The target is an antibiotic biosynthesis monooxygenase from Mycobacterium, or possibly one domain of it. Its site combines two helical stretches with adjoining loops, and the binder is a nanobody, numbered here sequentially along its chain.

Target sequence: MPVTVILELKLKPESVPAAREVMGRALQVTRAFDGNLRTDVLVDEDDEAHWIIYELWDTVEHDEAYRAFRAGEGKLTELPPLLAAPPVKTRYITSDI

Starting nanobody: QVQLQESGGGLVQAGGSLRLSCAASGNIISKNGPGWYRQAPGKEREFVAGIKSSGRTVYADSVKGRFTISRDNAKNTVYLQMNSLKPEDTAVYYCAVLRISSGRPPSVRVYWGQGTQVTVSS

Backbone model:
């Protein structure tokens, strides 16, 4: 069953250009990862340093494998210095409402 | 243990074509989103192309329209067709595959080939 992941990023304002470079490279790998159905970067229209990474995964297992990759061999070491706060990840299922 | 062997690199003039192959041990090419990466001297390794278990492909912007990734699941092999080559495509090209084990949390290991040199002369 597909799941949606919302990853909220709060960047240091001076780091927005660097974050675009880092995330642009990183998300190419994300979009090629098995089970990734869609990945979008949403930028808060009132705050260019506030981003939502919208991710649609085919199954929870695909999301969990991707997170394990990013916790290990795929770790994004360039991203933490660019953040003003820790990322917030929330996972959702799609309702039949 | 996964073993990967790339082939097909070489020297080619700008505008030319090459086809890279990556043969993998085991039945892993069909399941784990194999991909091609490249590394030029003095630069970081960068993503080039990937193909998912579904067959859907993803390309770096710098190669879209020129490169095509494909696979042959029966031969456990992934290919990269490179057309309209430019000097800036000069790099060592690596194939990569993932092995994902079950568990909570799952274990993910990345396997890399040894690389094959592509040199594009003007």
């Amino acid at each position: 069953m597909p799941v949606t992941v919302i990853l909220e990023l709060k960047l240091k304002p001076e780091s927005v250009p660097a974050a675009r470079e880092v995330m642009g490279r990183a998300l190419q790998v994300t979009r090629a990862f098995d089970g990734n159905l869609r990945t979008d970067v949403l930028v808060d229209e009132d705050d260019e340093a506030h981003w939502i990474i919208y991710e649609l995964w085919d199954t929870v297992e695909h999301d969990e494998a991707y997170r394990a990759f990013r916790a290990g061999e795929g770790k994004l070491t360039e991203l933490p210095p660019l953040l003003a706060a820790p990322p917030v990840k929330t996972r959702y299922i799609t309702s039949d409402i | 243990q996964v073993q990967l062997q790339e082939s097909g690199g070489g020297l080619v003039q700008a505008g030319g074509s090459l086809r890279l192959s990556c043969a993998a041990s085991g039945n892993i090419i069909s399941k784990n989103g194999p991909g091609w990466y490249r590394q030029a001297p003095g630069k970081e390794r960068e993503f080039v192309a990937g193909i998912k278990s579904s067959g859907r492909t993803v390309y770096a912007d710098s190669v879209k329209g020129r490169f095509t990734i494909s696979r042959d699941n029966a031969k456990n092999t992934v290919y990269l067709q490179m057309n309209s080559l430019k000097p800036e495509d000069t790099a060592v090209y690596y194939c990569a595959v993932l092995r994902i084990s079950s568990g909570r949390p799952p274990s993910v290991r990345v396997y890399w080939g040894q690389g094959t040199q592509v040199t594009v002369s003007s």

On the target, one helical stretch supplies Gln28, Val29, Arg31 and Ala32, followed by loop residues Phe33, Asp34 and Asn36. The other runs from Glu61 to Phe69, with Glu73 in a loop beyond. The nanobody initially meets the first region with its framework and CDR2, and the second with CDR3. All structures and outcomes here are computed, with each sequence change judged from a predicted interface and none measured.

The first trial makes the replacements G33A, L98F and S102L, and predicted binding is stronger. The binder's Ala33 rests against target Asp34, which glycine only grazed. Phe98 keeps leucine's contacts with target Phe33 and Phe69 and also reaches Val29, while Leu102 meets target Glu61 and His62, where serine had no lasting contact. Each replacement adds nonpolar surface, a plausible source of the gain, though their shares cannot be separated. All three are carried forward.

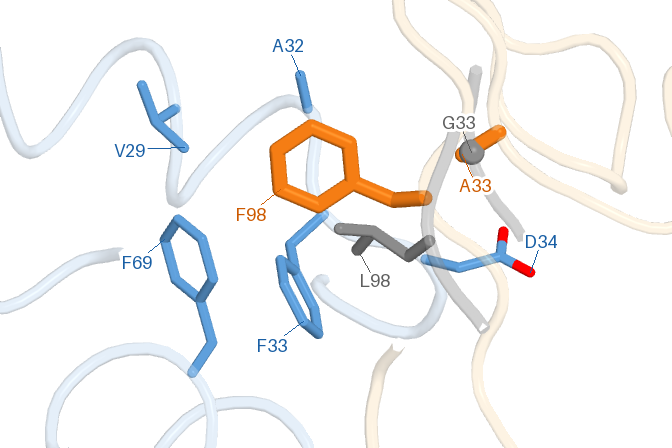
L98F and G33A near target Val29, Phe33, Asp34 and Phe69, with old side chains gray, new ones orange and target residues blue. Throughout, dashed lines are the polar contacts of just the one model drawn; the text follows the consensus of the predictions, so the two can differ.

With R99K, S101N and P105T, the modelled interaction is essentially unchanged. None of these CDR3 positions holds a steady contact with the target before or after, which may explain the indifference. The best design so far stays as it is.

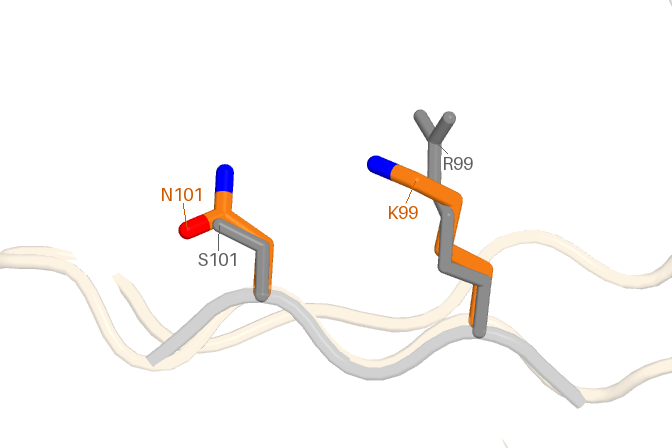
R99K and S101N, with no target residue close enough to draw.

The pair S53D and Y59L is predicted to destabilize the complex greatly. The binder's Ser53 hydrogen-bonds to target Asp34 through both backbone and side chain. Aspartate keeps the backbone bond but brings one negative charge close to another, a likely penalty. Leu59 also gives up tyrosine's faint contact with target Gln28. Neither is kept.

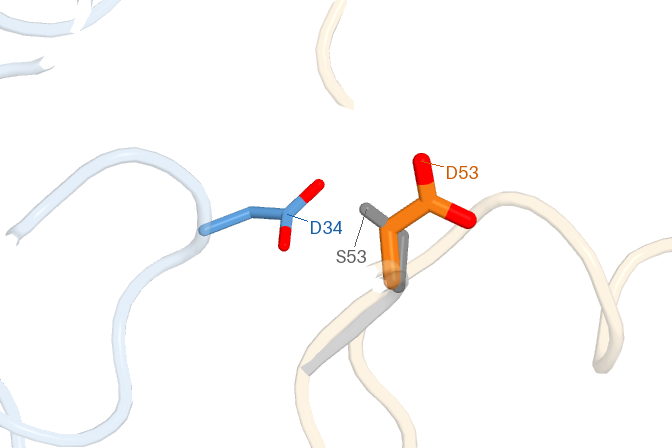
S53D beside target Asp34.

Next come S54N and I100L, which are predicted to boost binding. Leu100 retains isoleucine's contacts with target Phe33 and Asp34 and adds Ala65, so branching farther from the backbone may help it span the two regions. Asn54 loses serine's slight touch on Asp34, and elsewhere the backbone of the binder's Tyr59 gains a hydrogen bond to target Gln28. The pair joins the best design so far.

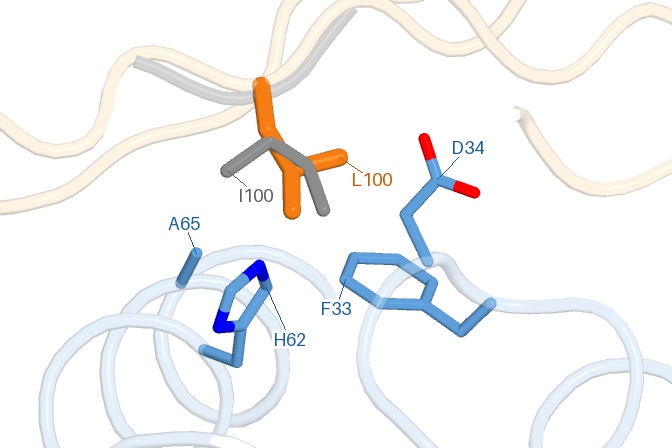
I100L among target Phe33, Asp34, His62 and Ala65.

When K52Y, S53Y and V58N are made together, predicted binding is far weaker. The variant cannot be placed reliably on the target, so only the old contacts offer clues. Lys52 donates hydrogen bonds to the backbone of target Arg31 and Asn36, Ser53 holds Asp34, and Val58 lies against Gln28, Arg31 and Ala32. Two bulky rings and a polar amide probably disrupt this close fit, and the set is discarded.

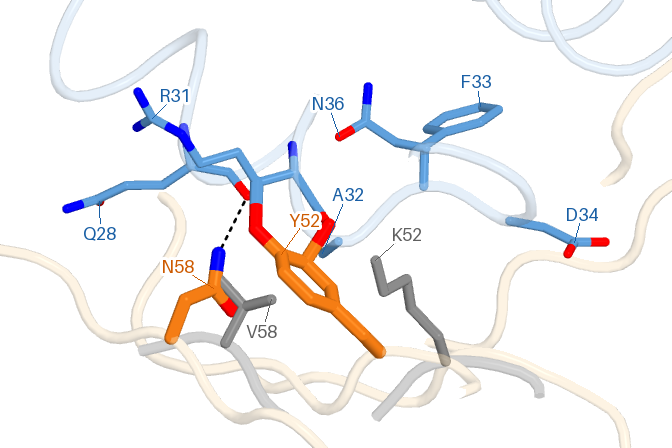
K52Y and V58N near target Gln28, Arg31, Ala32, Asp34 and Asn36.

A trial of Y59F and F98W sharply weakens the modelled interaction. Phe59 preserves the backbone bond to target Gln28, and Trp98 still meets target Phe33 and Phe69 while reaching Val29. The contacts do little to explain so large a loss, although the bigger indole may fit poorly. Both are dropped.

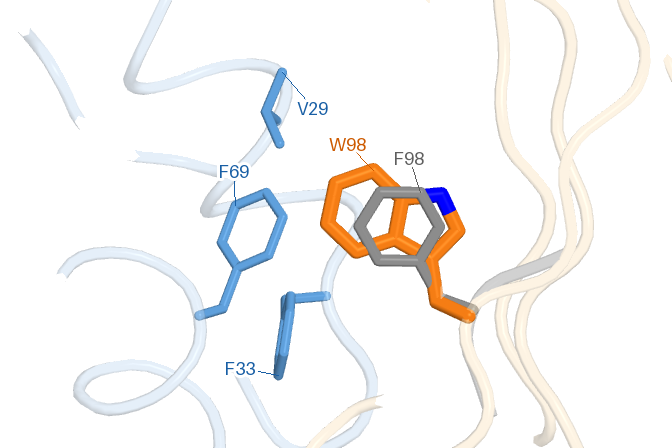
F98W beside target Val29, Phe33 and Phe69.

F98Y with P106L is predicted to diminish binding greatly, and neither is retained. Tyr98 contacts the same two target phenylalanines, but brings a hydroxyl into nonpolar surroundings. The binder's Pro106 sits against target Glu61, Glu64 and Ala65, whereas leucine only brushes Glu64 and Ala68. Leu100 also loses target Phe33 and Asp34, suggesting that CDR3 has shifted.

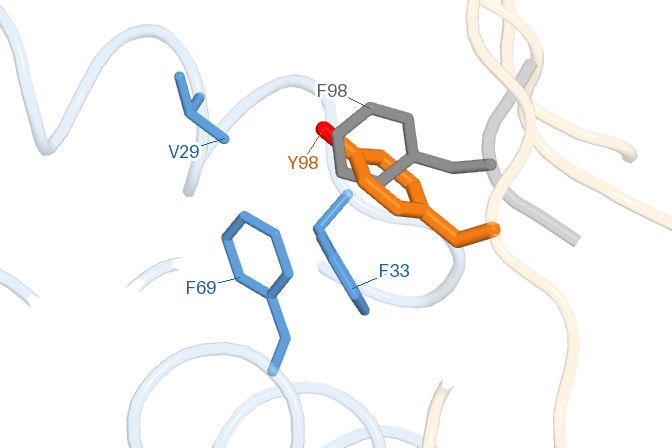
F98Y beside target Val29, Phe33 and Phe69.

The replacements P34S, P105T and R109K are predicted to stabilize the complex. None of these binder positions has a persistent target contact in either form, so the effect is presumably indirect. The backbone of the binder's Ala33 now hydrogen-bonds to target Asp34, perhaps because removing the neighboring proline lets CDR1 adjust. No trial isolates that effect, and all three enter the best design so far.

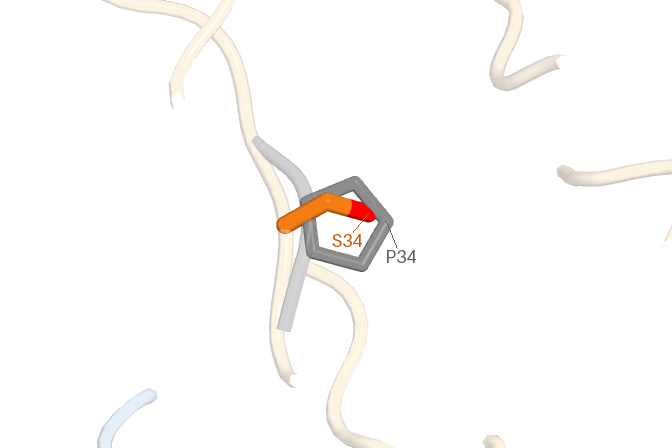
P34S, with no target residue near enough to be shown.

Predicted binding is weaker with V58Y, F98M and S107Y. Tyr58 keeps valine's contacts with target Arg31 and Ala32 but loses Gln28, so a larger side chain covers no more of this helix. Met98 still meets target Phe33 and Phe69, and Tyr107, like serine, only skims Ala65 and Ala68. Leu100 also loses target Ala65. The set is left behind.

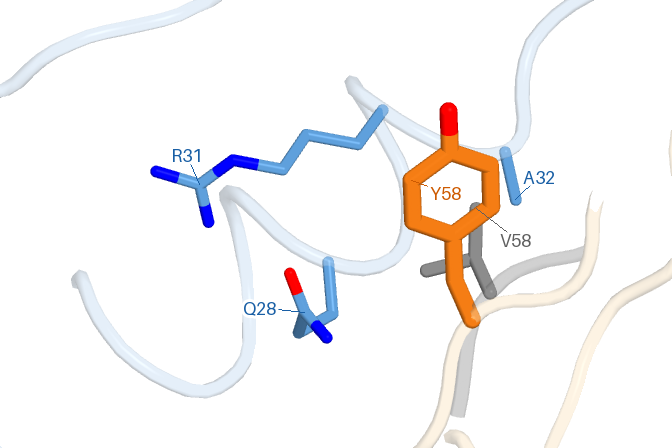
V58Y near target Gln28, Arg31 and Ala32.

Combining V58I and L102Y makes the modelled interaction weaker. Ile58 touches the same target residues as valine. Tyr102 keeps target Glu61 but loses His62, and Leu100 comes away from target Phe33. Leucine may fit the start of this helix better than a long, polar-tipped ring does. Neither replacement is adopted.

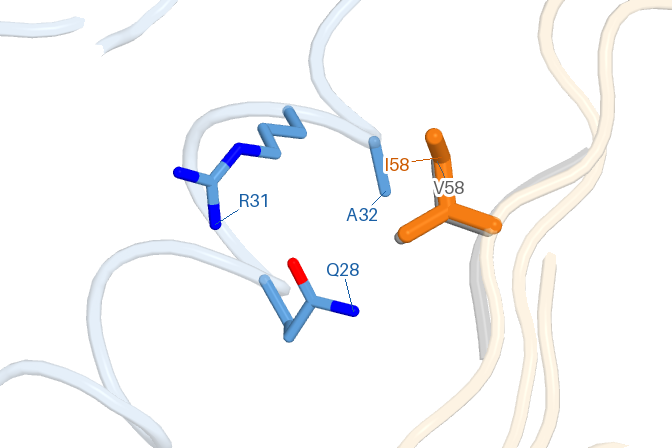
V58I near target Gln28, Arg31 and Ala32.

S53A and V110I leave predicted binding about the same. Ala53 lacks serine's side-chain hydrogen bond to target Asp34 but keeps the backbone bond, and Ile110 lies against target Phe69 and Glu73 as valine does. Unless the two effects cancel, the serine hydroxyl is dispensable, which points toward charge as the likelier problem with Asp53. The best design so far is unchanged.

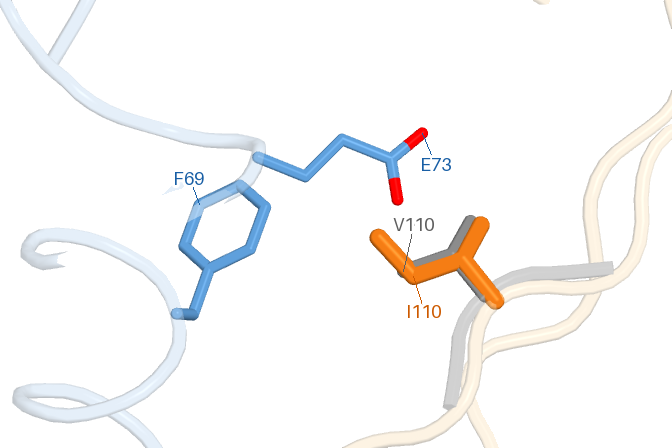
V110I beside target Phe69 and Glu73.

The trio K31Y, L102K and P106A is predicted to destabilize the complex. Lys102 gives up leucine's contacts with target Glu61 and His62, forming no steady salt bridge despite the nearby acid. Ala106 loses target Glu64, and Leu100 loses target Phe33 and Ala65. The binder's Tyr31, like the lysine it replaces, hardly reaches target Asp34. Thinner CDR3 packing is the likely cost, and the trio is set aside.

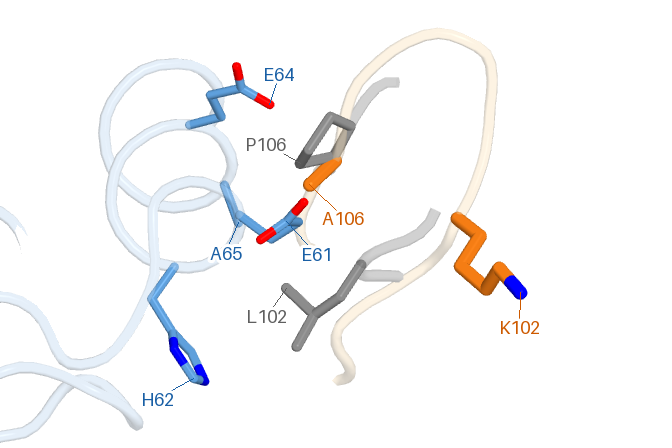
P106A and L102K near target Glu61, His62, Glu64 and Ala65.

With Y59I, L102F and V110N, the modelled interaction gets weaker. Ile59 keeps the backbone bond to target Gln28, Phe102 keeps Glu61 and His62, and Asn110 even adds a hydrogen bond to Glu73. However, Phe98 loses target Phe33, and a polar amide now lies against target Phe69. These drawbacks may outweigh the new bond. None of the three is kept.

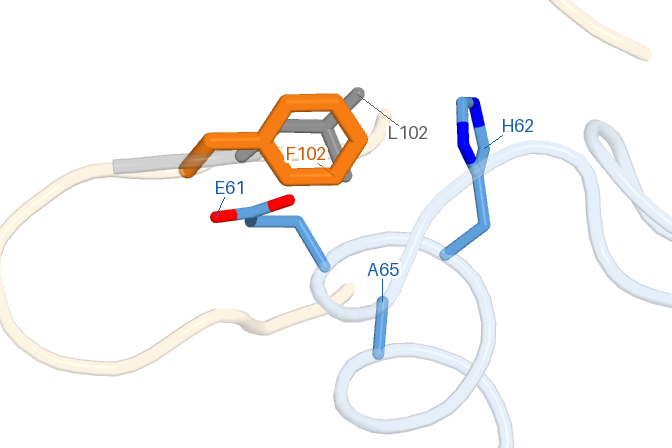
L102F near target Glu61, His62 and Ala65.

Making K52N and P106K is predicted to diminish binding severely. Asn52 touches target Asp34 but appears too short for lysine's hydrogen bonds to the backbone of Arg31 and Asn36, which the binder's Arg56 takes over. Lys106 retains proline's contacts, yet Leu100 loses target Phe33 and Ala65, and the binder's Trp112 loses its hydrogen bond to target Glu73. The substitute bonds seem insufficient to offset this rearrangement, and the pair is dropped.

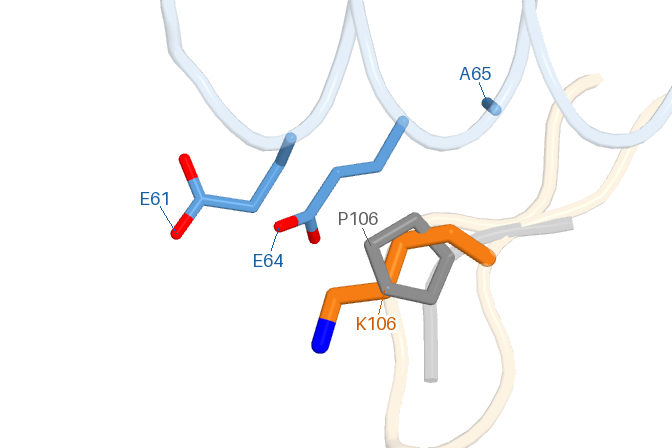
P106K beside target Glu61, Glu64 and Ala65.

F98L, S101N and G103R have no appreciable effect on predicted binding. Leu98 keeps target Phe33 while losing Phe69. Asn101 stays clear of the target, and Arg103 makes no lasting contact where glycine grazed Glu61. Leucine thus seems tolerable at position 98, a caution against crediting the first trial's gain to phenylalanine alone. The best design so far stands.

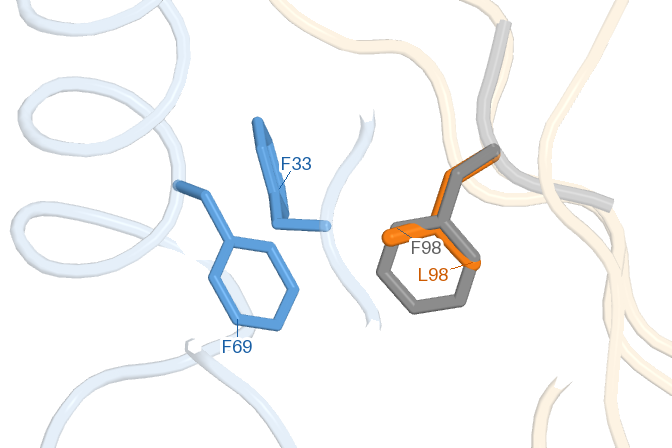
F98L beside target Phe33 and Phe69.

For S53N, V58L and F98S, predicted binding is much weaker. No dependable bound arrangement emerges, leaving the new contacts unknown. Serine removes most of the nonpolar surface that Phe98 offers to target Phe33 and Phe69, while the other replacements alter the residues facing target Asp34 and Ala32. Any of these could contribute, and all are discarded.

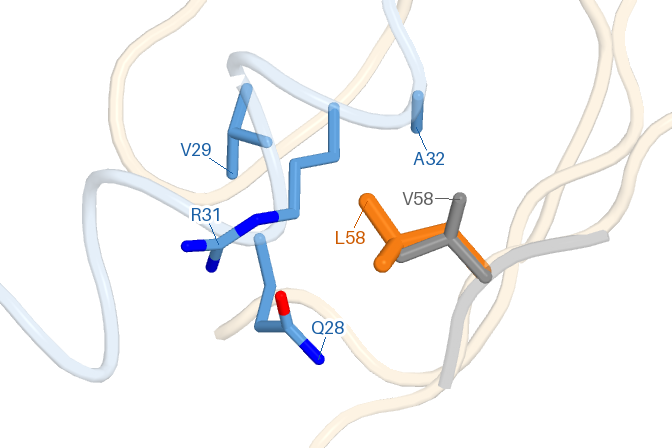
V58L laid onto the earlier design's pose, near target Gln28, Val29, Arg31 and Ala32.

Together, S53D, Y59R and V108L are predicted to destabilize the complex markedly. Asp53 again sets its charge next to target Asp34. Arg59 maintains the backbone bond to Gln28, while Leu108 keeps valine's contact with target Phe33 but loses Phe69. Repulsion is a likely cause, although both trials with Asp53 also replace Tyr59. The set is not kept.

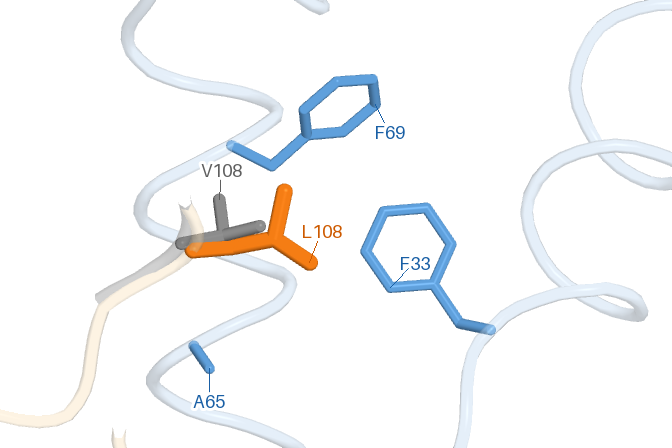
V108L near target Phe33, Ala65 and Phe69.

The best design overall comes from the eighth trial and carries G33A, P34S, S54N, L98F, I100L, S102L, P105T and R109K. Its predicted binding is far stronger than that of the starting nanobody, and its interface is modelled with confidence.

Final nanobody: QVQLQESGGGLVQAGGSLRLSCAASGNIISKNASGWYRQAPGKEREFVAGIKSNGRTVYADSVKGRFTISRDNAKNTVYLQMNSLKPEDTAVYYCAVFRLSLGRTPSVKVYWGQGTQVTVSS

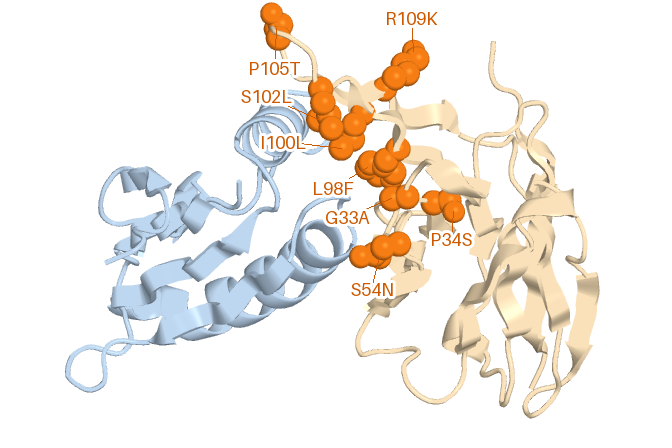
The final complex, with the target pale blue, the binder pale orange and side chains that differ from the start as orange spheres.

Against this target, the predictions favor moderately sized nonpolar side chains over the patch formed by its Phe33, Ala65 and Phe69. The binder supplies phenylalanine or leucine at 98, leucine at 100, valine at 108, and valine or isoleucine at 110. Its Leu102 and Pro106 extend the packing toward target Glu61, His62 and Glu64, while Phe47 and the compact Val58 cover the helix around target Ala32.

At the polar edge, the predictions favor Lys52 reaching the backbone of target Arg31 and Asn36, and a small, uncharged residue at 53. Backbone hydrogen bonds from binder positions 33 and 53 hold target Asp34, that from Tyr59 holds Gln28, and Trp112 bonds to Glu73. The changes to avoid, all inferred from combined replacements, are a negative charge beside target Asp34, larger or polar residues at 98, aromatic rings or lysine at 102, and the loss of Lys52, Val58, Tyr59 or Pro106.